# Fitting a minibinder to the sheet edge of a Gnk2-like domain

An exposed β-strand poses a particular chemical problem. Its backbone offers hydrogen bonds to any strand that lies alongside it, but water offers them too, so a partner must also suit the surrounding side chains. Here the target was a putative Gnk2-like domain-containing protein from Pentapetalae, and the partner was an 87-residue minibinder.

Target sequence, possibly one domain of the protein: MLKYADVDFIGQIDNANKIYMWNAQEVDNPTPFNEKVTELLSGLSTTASSSNPKLYATGEVELYKSTKLYGLVQCTRDVSETDCKTLLDGAISELPDCCDAKRGGRVVGGSCNFRYEIYPFVDS

Starting binder: GVTIERVRGPDDRRVYFIKVQPDDPSISIAELRALLEEAIEEPENVTVFFEVHVPSGERERARRVIRELSEVFRELARRKRRRRRRQ

Computed backbone of the complex, before any changes:
Amino acid sequence: MLKYADVDFIGQIDNANKIYMWNAQEVDNPTPFNEKVTELLSGLSTTASSSNPKLYATGEVELYKSTKLYGLVQCTRDVSETDCKTLLDGAISELPDCCDAKRGGRVVGGSCNFRYEIYPFVDS
Amino acid sequence: GVTIERVRGPDDRRVYFIKVQPDDPSISIAELRALLEEAIEEPENVTVFFEVHVPSGERERARRVIRELSEVFRELARRKRRRRRRQ
Repeated sequence: MLKYADVDFIGQIDNANKIYMWNAQEVDNPTPFNEKVTELLSGLSTTASSSNPKLYATGEVELYKSTKLYGLVQCTRDVSETDCKTLLDGAISELPDCCDAKRGGRVVGGSCNFRYEIYPFVDS
Repeated sequence: GVTIERVRGPDDRRVYFIKVQPDDPSISIAELRALLEEAIEEPENVTVFFEVHVPSGERERARRVIRELSEVFRELARRKRRRRRRQ
């Protein structure tokens, strides 16, 4: 009960904790997939932290015919663009630990998060 | 503790959300494996999302827990697929 209330009920990023989420299903060819995830999220990290008042970016890249990779990064508005870049790159560096070959992943920290999936998840 | 929620996803696929929050003392991998074996009947035909909460600064603990959960699930899917093929 307390676990549910601390995370879902409050609806806030807990600075004392990080949240790791992943889709347990894996891809057949991990190395090129993992490279695409890192490339997409790193590019979005730069976009979100470069003359971007919302500190927010989404994007997509083609993986192969009929399949795309979708990404989202964001920082809370109380951090600088320089700090946002640092925080996002730090979270993205955890991809080998959380999300190796996984079809989807997310890391939520106190001031930033990223997400990727092989299906669209951002409301238009 | 461990919370397992089953919902209906897109295209009538079963989707499981598995939330793991290691406490002191930490939940054992053996206990988690037993829970997943009972809860997930056809792991190869479902979508499973894991969620773990780890104190900030404990990145190695996070890596270990994520690696162990991923391996438990792979083994479960392998075991249940073999069992069905024998039937």

All structures and binding outcomes below were predicted by computation, not measured.

The binder's third strand paired with the target strand running from Lys18 to Ala24. Its second helix covered the target's Tyr20 and Trp22 and reached the acidic Glu94 and Asp97 on a target helix. Each variant changed two binder residues in the running best, initially the starting design, and was compared with it.

## Leucine 69 to aspartate and phenylalanine 73 to isoleucine

Predicted affinity was much lower. Both positions lay on the second helix and kept their partners, Asp69 touching the target's Trp22 and Ile73 its Ala24. However, a carboxylate now sat where leucine had covered an aromatic ring. Stripping water from that charge was a likely cost, though losing the phenyl ring may also have mattered.

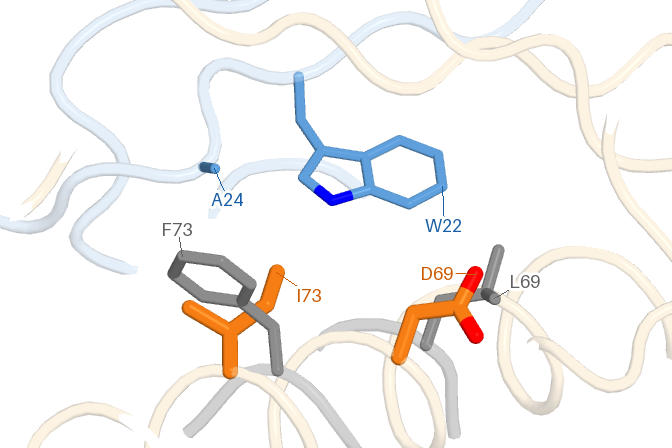
Leucine 69 to aspartate and phenylalanine 73 to isoleucine near target Trp22 and Ala24, with old side chains gray, new ones orange and target residues blue. Each close-up shows one of several predicted models, with close polar atoms joined by dashes; the text counts only contacts that most of the models share.

## Phenylalanine 50 to valine and arginine 59 to histidine

The modelled interaction got weaker. On the helix, Arg59 had hydrogen-bonded to the target's Ser93 and formed salt bridges with its Glu94 and Asp97; the shorter, mostly neutral histidine made no lasting contact. The binder's strand also slipped, so that position 50 paired with the target's Tyr20 instead of Trp22.

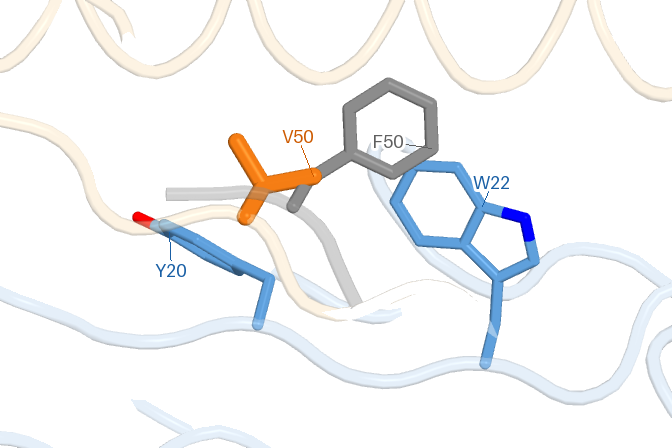
Phenylalanine 50 to valine near target Tyr20 and Trp22, with the old binder superimposed on the new pose.

## Glutamate 51 to tyrosine and serine 70 to aspartate

This pair was expected to hurt. On the pairing strand, Tyr51 kept glutamate's contacts with the target's Ile19 and Met21 and added its Asp6 and Phe9. On the helix, Asp70 gained a salt bridge with the target's Lys102 but approached its Glu26, where repulsion may have outweighed the gains.

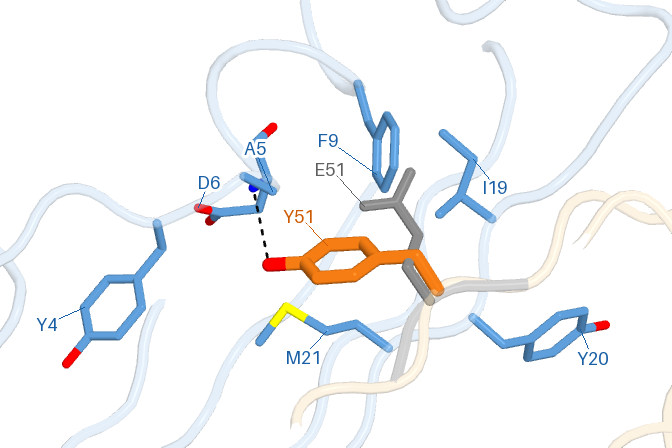
Glutamate 51 to tyrosine among target residues including Asp6, Phe9, Ile19 and Met21.

## Phenylalanine 50 to isoleucine and proline 55 to asparagine

The predicted effect was strongly negative, and the binder could not be placed reliably. Phe50 had rested on the target's Trp22 and Ala24, while Pro55, at the strand's end, only grazed its Ala16 and Asn17. Losing proline's rigidity may have contributed, but no dependable contacts were available to separate the changes.

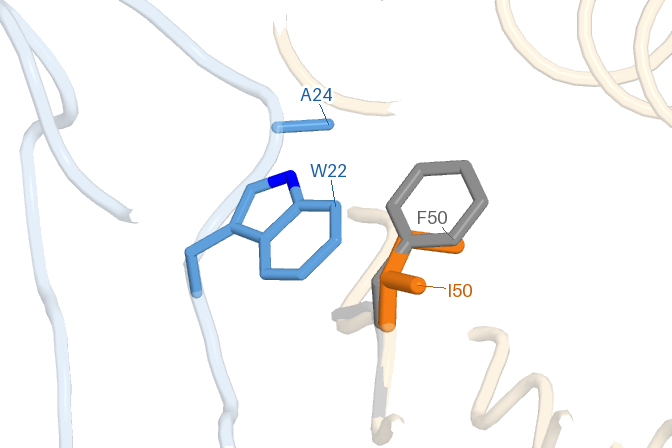
Phenylalanine 50 to isoleucine beside target Trp22 and Ala24.

## Glutamate 51 to tyrosine and serine 56 to alanine

Predicted affinity was essentially unchanged, and the running best stayed. Tyr51 lay against the target's Phe9 and Met21. In the loop, Ala56 lost serine's side-chain hydrogen bonds to the target backbone from Asn15 to Asn17 but kept the main-chain bond to Ala16. Tyrosine's acceptability here suggested that Asp70 had caused the earlier loss.

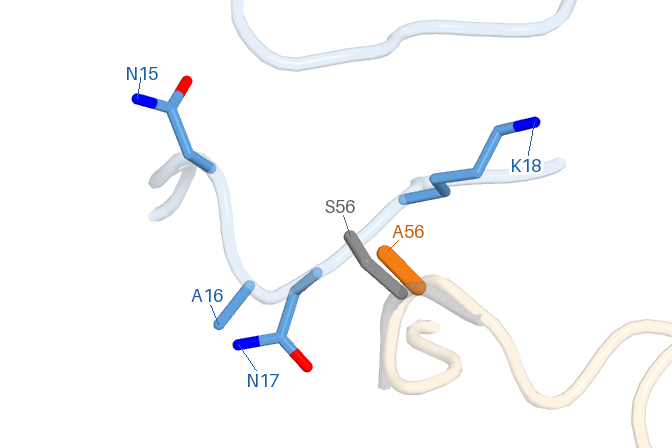
Serine 56 to alanine beside target Asn15, Ala16, Asn17 and Lys18.

## Arginine 59 to glycine and arginine 63 to lysine

These helix changes weakened the modelled interaction. Lys63 formed a new salt bridge with the target's Asp97, but Gly59 gave up all of arginine's contacts, and the binder's nearby Ser56 lost hydrogen bonds. The new bridge apparently could not replace that network, and glycine may also have loosened the helix.

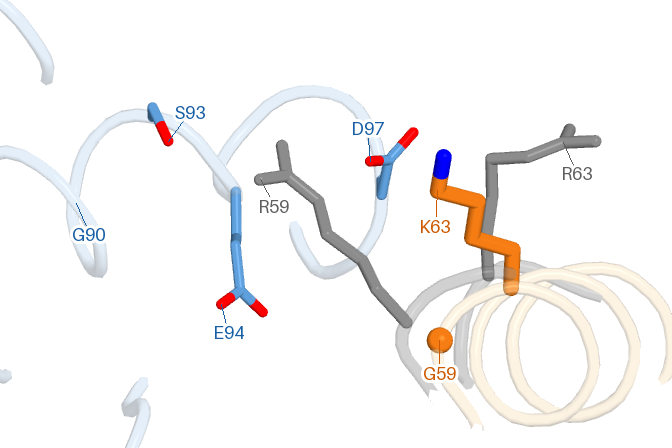
Arginine 59 to glycine and arginine 63 to lysine facing target Ser93, Glu94 and Asp97.

## Lysine 19 to asparagine and proline 55 to phenylalanine

Predicted affinity fell sharply. Position 19, on the binder's second strand, had no persistent target contact before or after, and Phe55 merely brushed the target's Ala16 and Asn17, as proline had. The binder's Ser56 lost hydrogen bonds to the target's Asn15 and Asn17, hinting at a disturbed loop, but the contacts explained little of so large a drop.

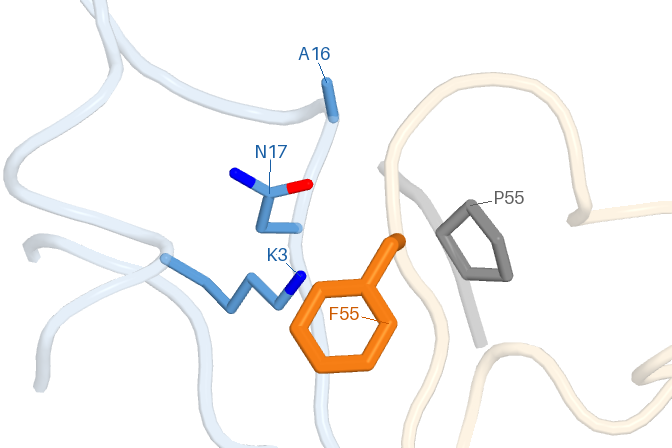
Proline 55 to phenylalanine near target Ala16 and Asn17, with the old binder superimposed on the new pose.

## Arginine 63 to threonine and phenylalanine 73 to glutamine

The predicted effect was negative. The short Thr63 scarcely reached the target's Asp97, against which arginine had packed, while Gln73 brought a polar amide to its nonpolar Ala24. The binder's Ala62 also lost contact with the target's Tyr20, suggesting a less snugly seated helix.

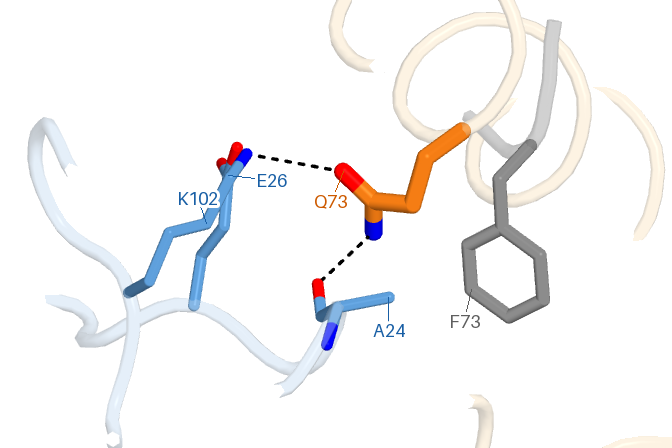
Phenylalanine 73 to glutamine near target Ala24, Glu26 and Lys102.

## Arginine 13 to glycine and arginine 74 to methionine

The modelled interaction got weaker. On the helix, Met74 still touched the target's Glu26 and removed a like-charge approach to its Lys102, but could not keep arginine's salt bridge to Glu26. That bridge was perhaps worth more than the repulsion cost. Position 13, on the second strand, stayed clear of the target, although glycine could have affected the fold.

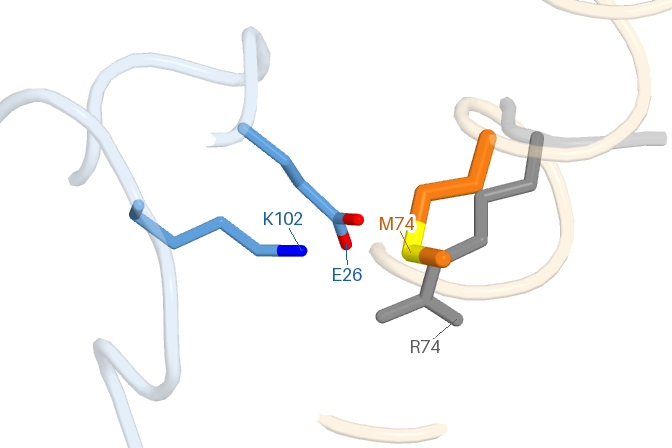
Arginine 74 to methionine near target Glu26 and Lys102.

## Valine 54 to tyrosine and isoleucine 66 to tryptophan

This variant was expected to hurt badly and had no trustworthy binding pose. Val54 on the strand and Ile66 on the helix had both packed against the target's Tyr20, with Ile66 also meeting its Trp22 and Cys98. Two large rings probably overfilled this space.

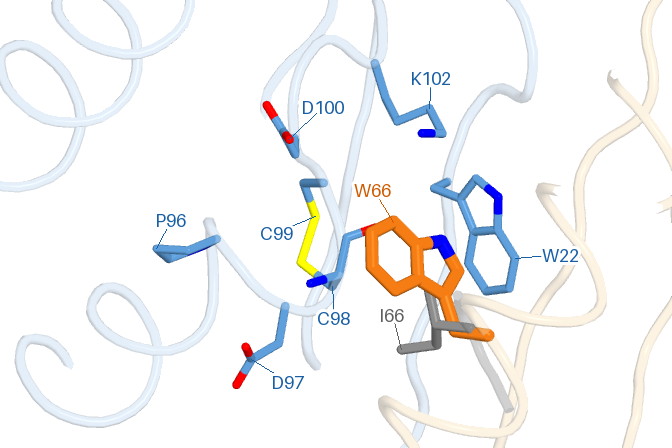
Isoleucine 66 to tryptophan near target Trp22, Asp97 and Cys98, with the variant superimposed on the earlier pose.

## Glutamate 51 to methionine and valine 54 to isoleucine

Predicted affinity was higher, and this variant became the running best. Met51 touched the target's Ile19, replacing a charge with a flexible nonpolar chain. Ile54 kept valine's backbone bond to the target's Lys18 and its packing on Tyr20, with one extra carbon. Elsewhere, the binder's Phe17 met the target's Met21, and Ser70 hydrogen-bonded to its Lys102. Either change could have improved the hydrophobic fit.

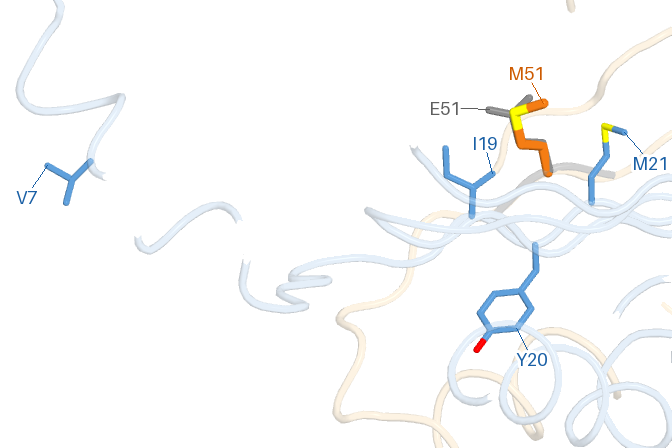
Glutamate 51 to methionine near target Val7, Ile19, Tyr20 and Met21.

## Phenylalanine 49 to tyrosine and phenylalanine 50 to glutamate

The modelled interaction got stronger, so both strand changes joined Met51 and Ile54 in the running best. Tyr49 kept phenylalanine's packing on the target's Met21, Asn23 and Glu117, reached its Tyr4, and added a hydrogen bond to Glu117, a natural role for the new hydroxyl. Glu50 let go of the target's Ala24 but kept its backbone bond and packing with Trp22, so a ring was not required there. The binder's Glu5, Phe17 and Lys19 also met the target's Phe9. Neither change was tested alone.

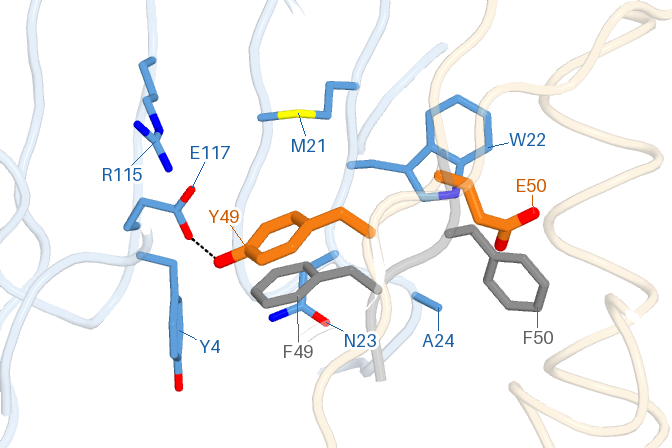
Phenylalanine 49 to tyrosine and phenylalanine 50 to glutamate among target Tyr4, Met21, Trp22, Asn23 and Glu117.

## Lysine 19 to arginine and alanine 62 to arginine

The predicted effect was heavily negative. Arg19 lost lysine's contact with the target's Phe9. On the helix, Arg62 still touched the target's Tyr20 and gained a salt bridge with its Glu94, but the pose shifted, with the binder's Val48 pairing with the target's Trp22 instead of Ala24. Arginine may have been too bulky for alanine's place.

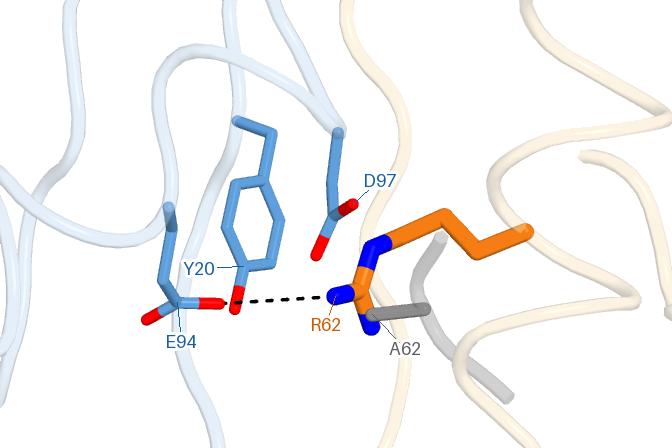
Alanine 62 to arginine near target Tyr20, Glu94 and Asp97.

## Alanine 39 to phenylalanine and serine 56 to aspartate

Predicted affinity was far lower. Asp56 exchanged serine's side-chain bonds to the backbone of the target's Asn15 and Ala16 for a salt bridge with its Lys18. Since alanine had been tolerated here, the lost hydroxyl alone seemed an unlikely cause. The added charge might have been responsible, or Phe39, which made no stable target contact, might have strained the binder from its first helix.

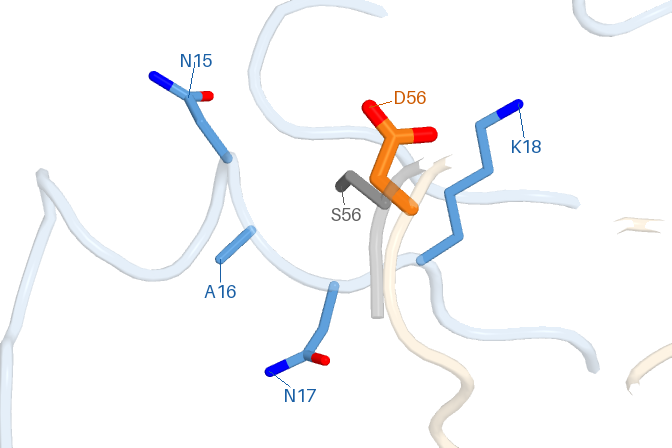
Serine 56 to aspartate beside target Asn15, Ala16, Asn17 and Lys18.

## Valine 15 to phenylalanine and valine 48 to leucine

These changes were expected to hurt greatly, and the binder's placement became uncertain. Val15, on the second strand, had touched the target's Tyr4, while Val48 had paired with and packed against its Ala24. Valine's β-branched side chain suits strands, and the larger replacements may have crowded the interface or unsettled the sheet.

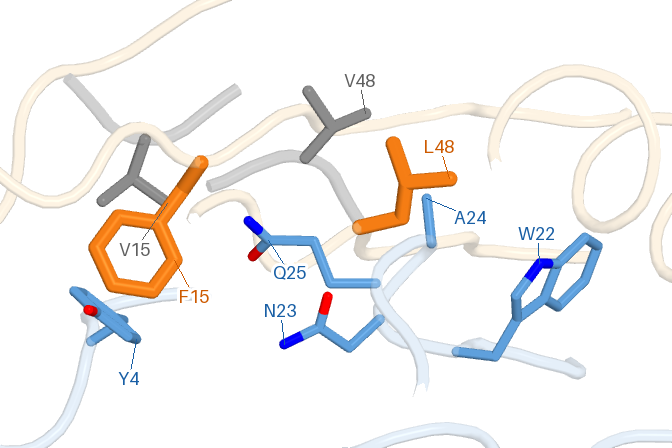
Valine 15 to phenylalanine and valine 48 to leucine near target Tyr4 and Ala24, with the variant superimposed on the earlier pose.

## Arginine 59 to lysine and serine 70 to asparagine

The modelled interaction got much weaker. Lys59 preserved the positive charge yet kept none of arginine's contacts with the target's Ser93, Glu94 and Asp97, suggesting that the guanidinium group's reach and hydrogen bonding mattered. Asn70 bonded to the target's Trp22 instead of its Lys102, and the pose moved.

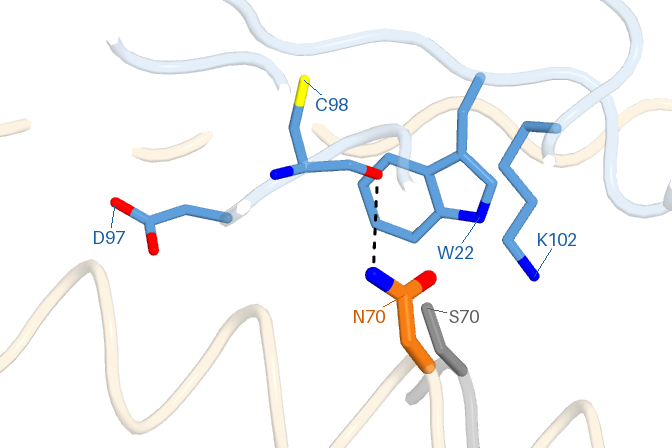
Serine 70 to asparagine near target Trp22, Asp97, Cys98 and Lys102.

## Alanine 39 to glycine and isoleucine 66 to lysine

Predicted affinity dropped steeply, and no credible pose emerged. Lysine would have put a charge into the hydrophobic site formed by the target's Tyr20, Trp22 and Cys98. Ala39 had only skimmed the target's Gln25, but glycine may have destabilized the binder's first helix.

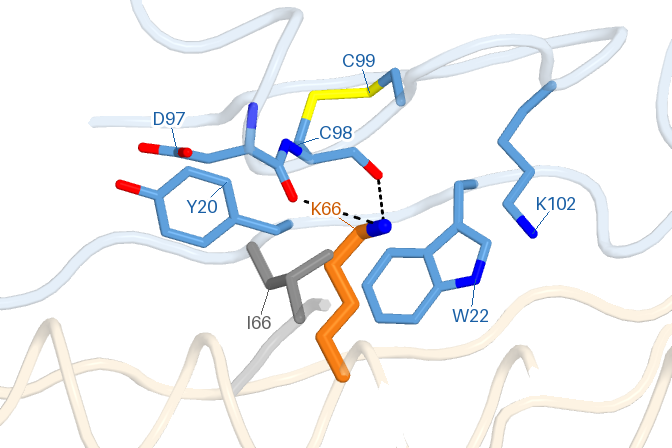
Isoleucine 66 to lysine among target residues including Tyr20, Trp22 and Cys98.

## Alanine 39 to isoleucine and isoleucine 66 to valine

The predicted effect was strongly negative, again without a reliable pose. Valine, one carbon smaller, may have underfilled the space between the target's Tyr20, Trp22 and Cys98. However, every variant at binder position 39 also fared very poorly, so Ile39 could have been responsible.

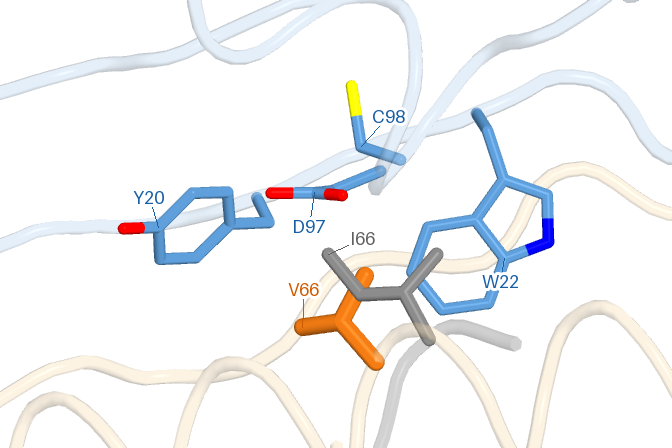
Isoleucine 66 to valine near target Tyr20, Trp22, Asp97 and Cys98.

## The resulting design

The overall best carried phenylalanine 49 to tyrosine, phenylalanine 50 to glutamate, glutamate 51 to methionine and valine 54 to isoleucine, all on the pairing strand. Its interface was modelled with confidence, and its predicted affinity was far higher than the starting design's.

Final binder: GVTIERVRGPDDRRVYFIKVQPDDPSISIAELRALLEEAIEEPENVTVYEMVHIPSGERERARRVIRELSEVFRELARRKRRRRRRQ

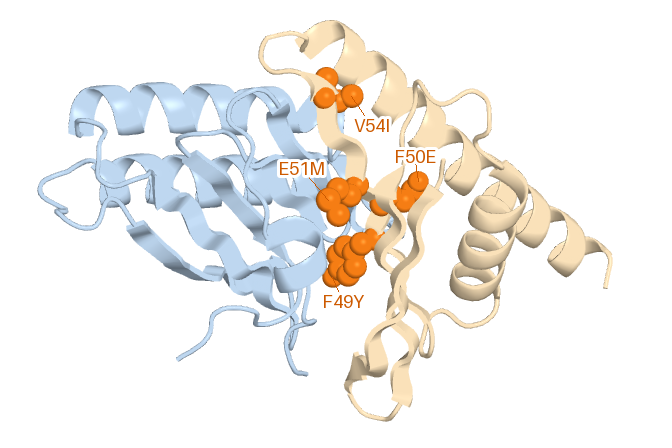
The whole final complex, with the target pale blue, the binder pale orange and side chains differing from the start as orange spheres.

## What the target wants from a binder

The predictions favored a strand whose positions 48, 50, 52 and 54 paired with the target's Ala24, Trp22, Tyr20 and Lys18. On one face, they favored tyrosine at 49, bonded to the target's Glu117, and a flexible nonpolar residue at 51, which ultimately covered its Phe9, Ile10, Ile19 and Met21. On the other, they favored aliphatic side chains at 52 and 54 against the target's Tyr20, and accepted glutamate at 50.

On the helix, they favored keeping small Ala62 and hydrophobic Ile66, Leu69 and Phe73 over the target's Tyr20, Trp22 and Ala24. Around these, Arg59 and Arg63 faced the target's acidic helix, Arg74 its Glu26 and Ser70 its Lys102.

The predictions argued against bulk or charge near Ile66, shifts in strand register, and replacing Pro55 or Ala39 despite their slight contacts. New salt bridges at 56, 62, 63 and 70 all came with lower predicted affinity. Because changes came in pairs, these preferences remained inferences about individual positions.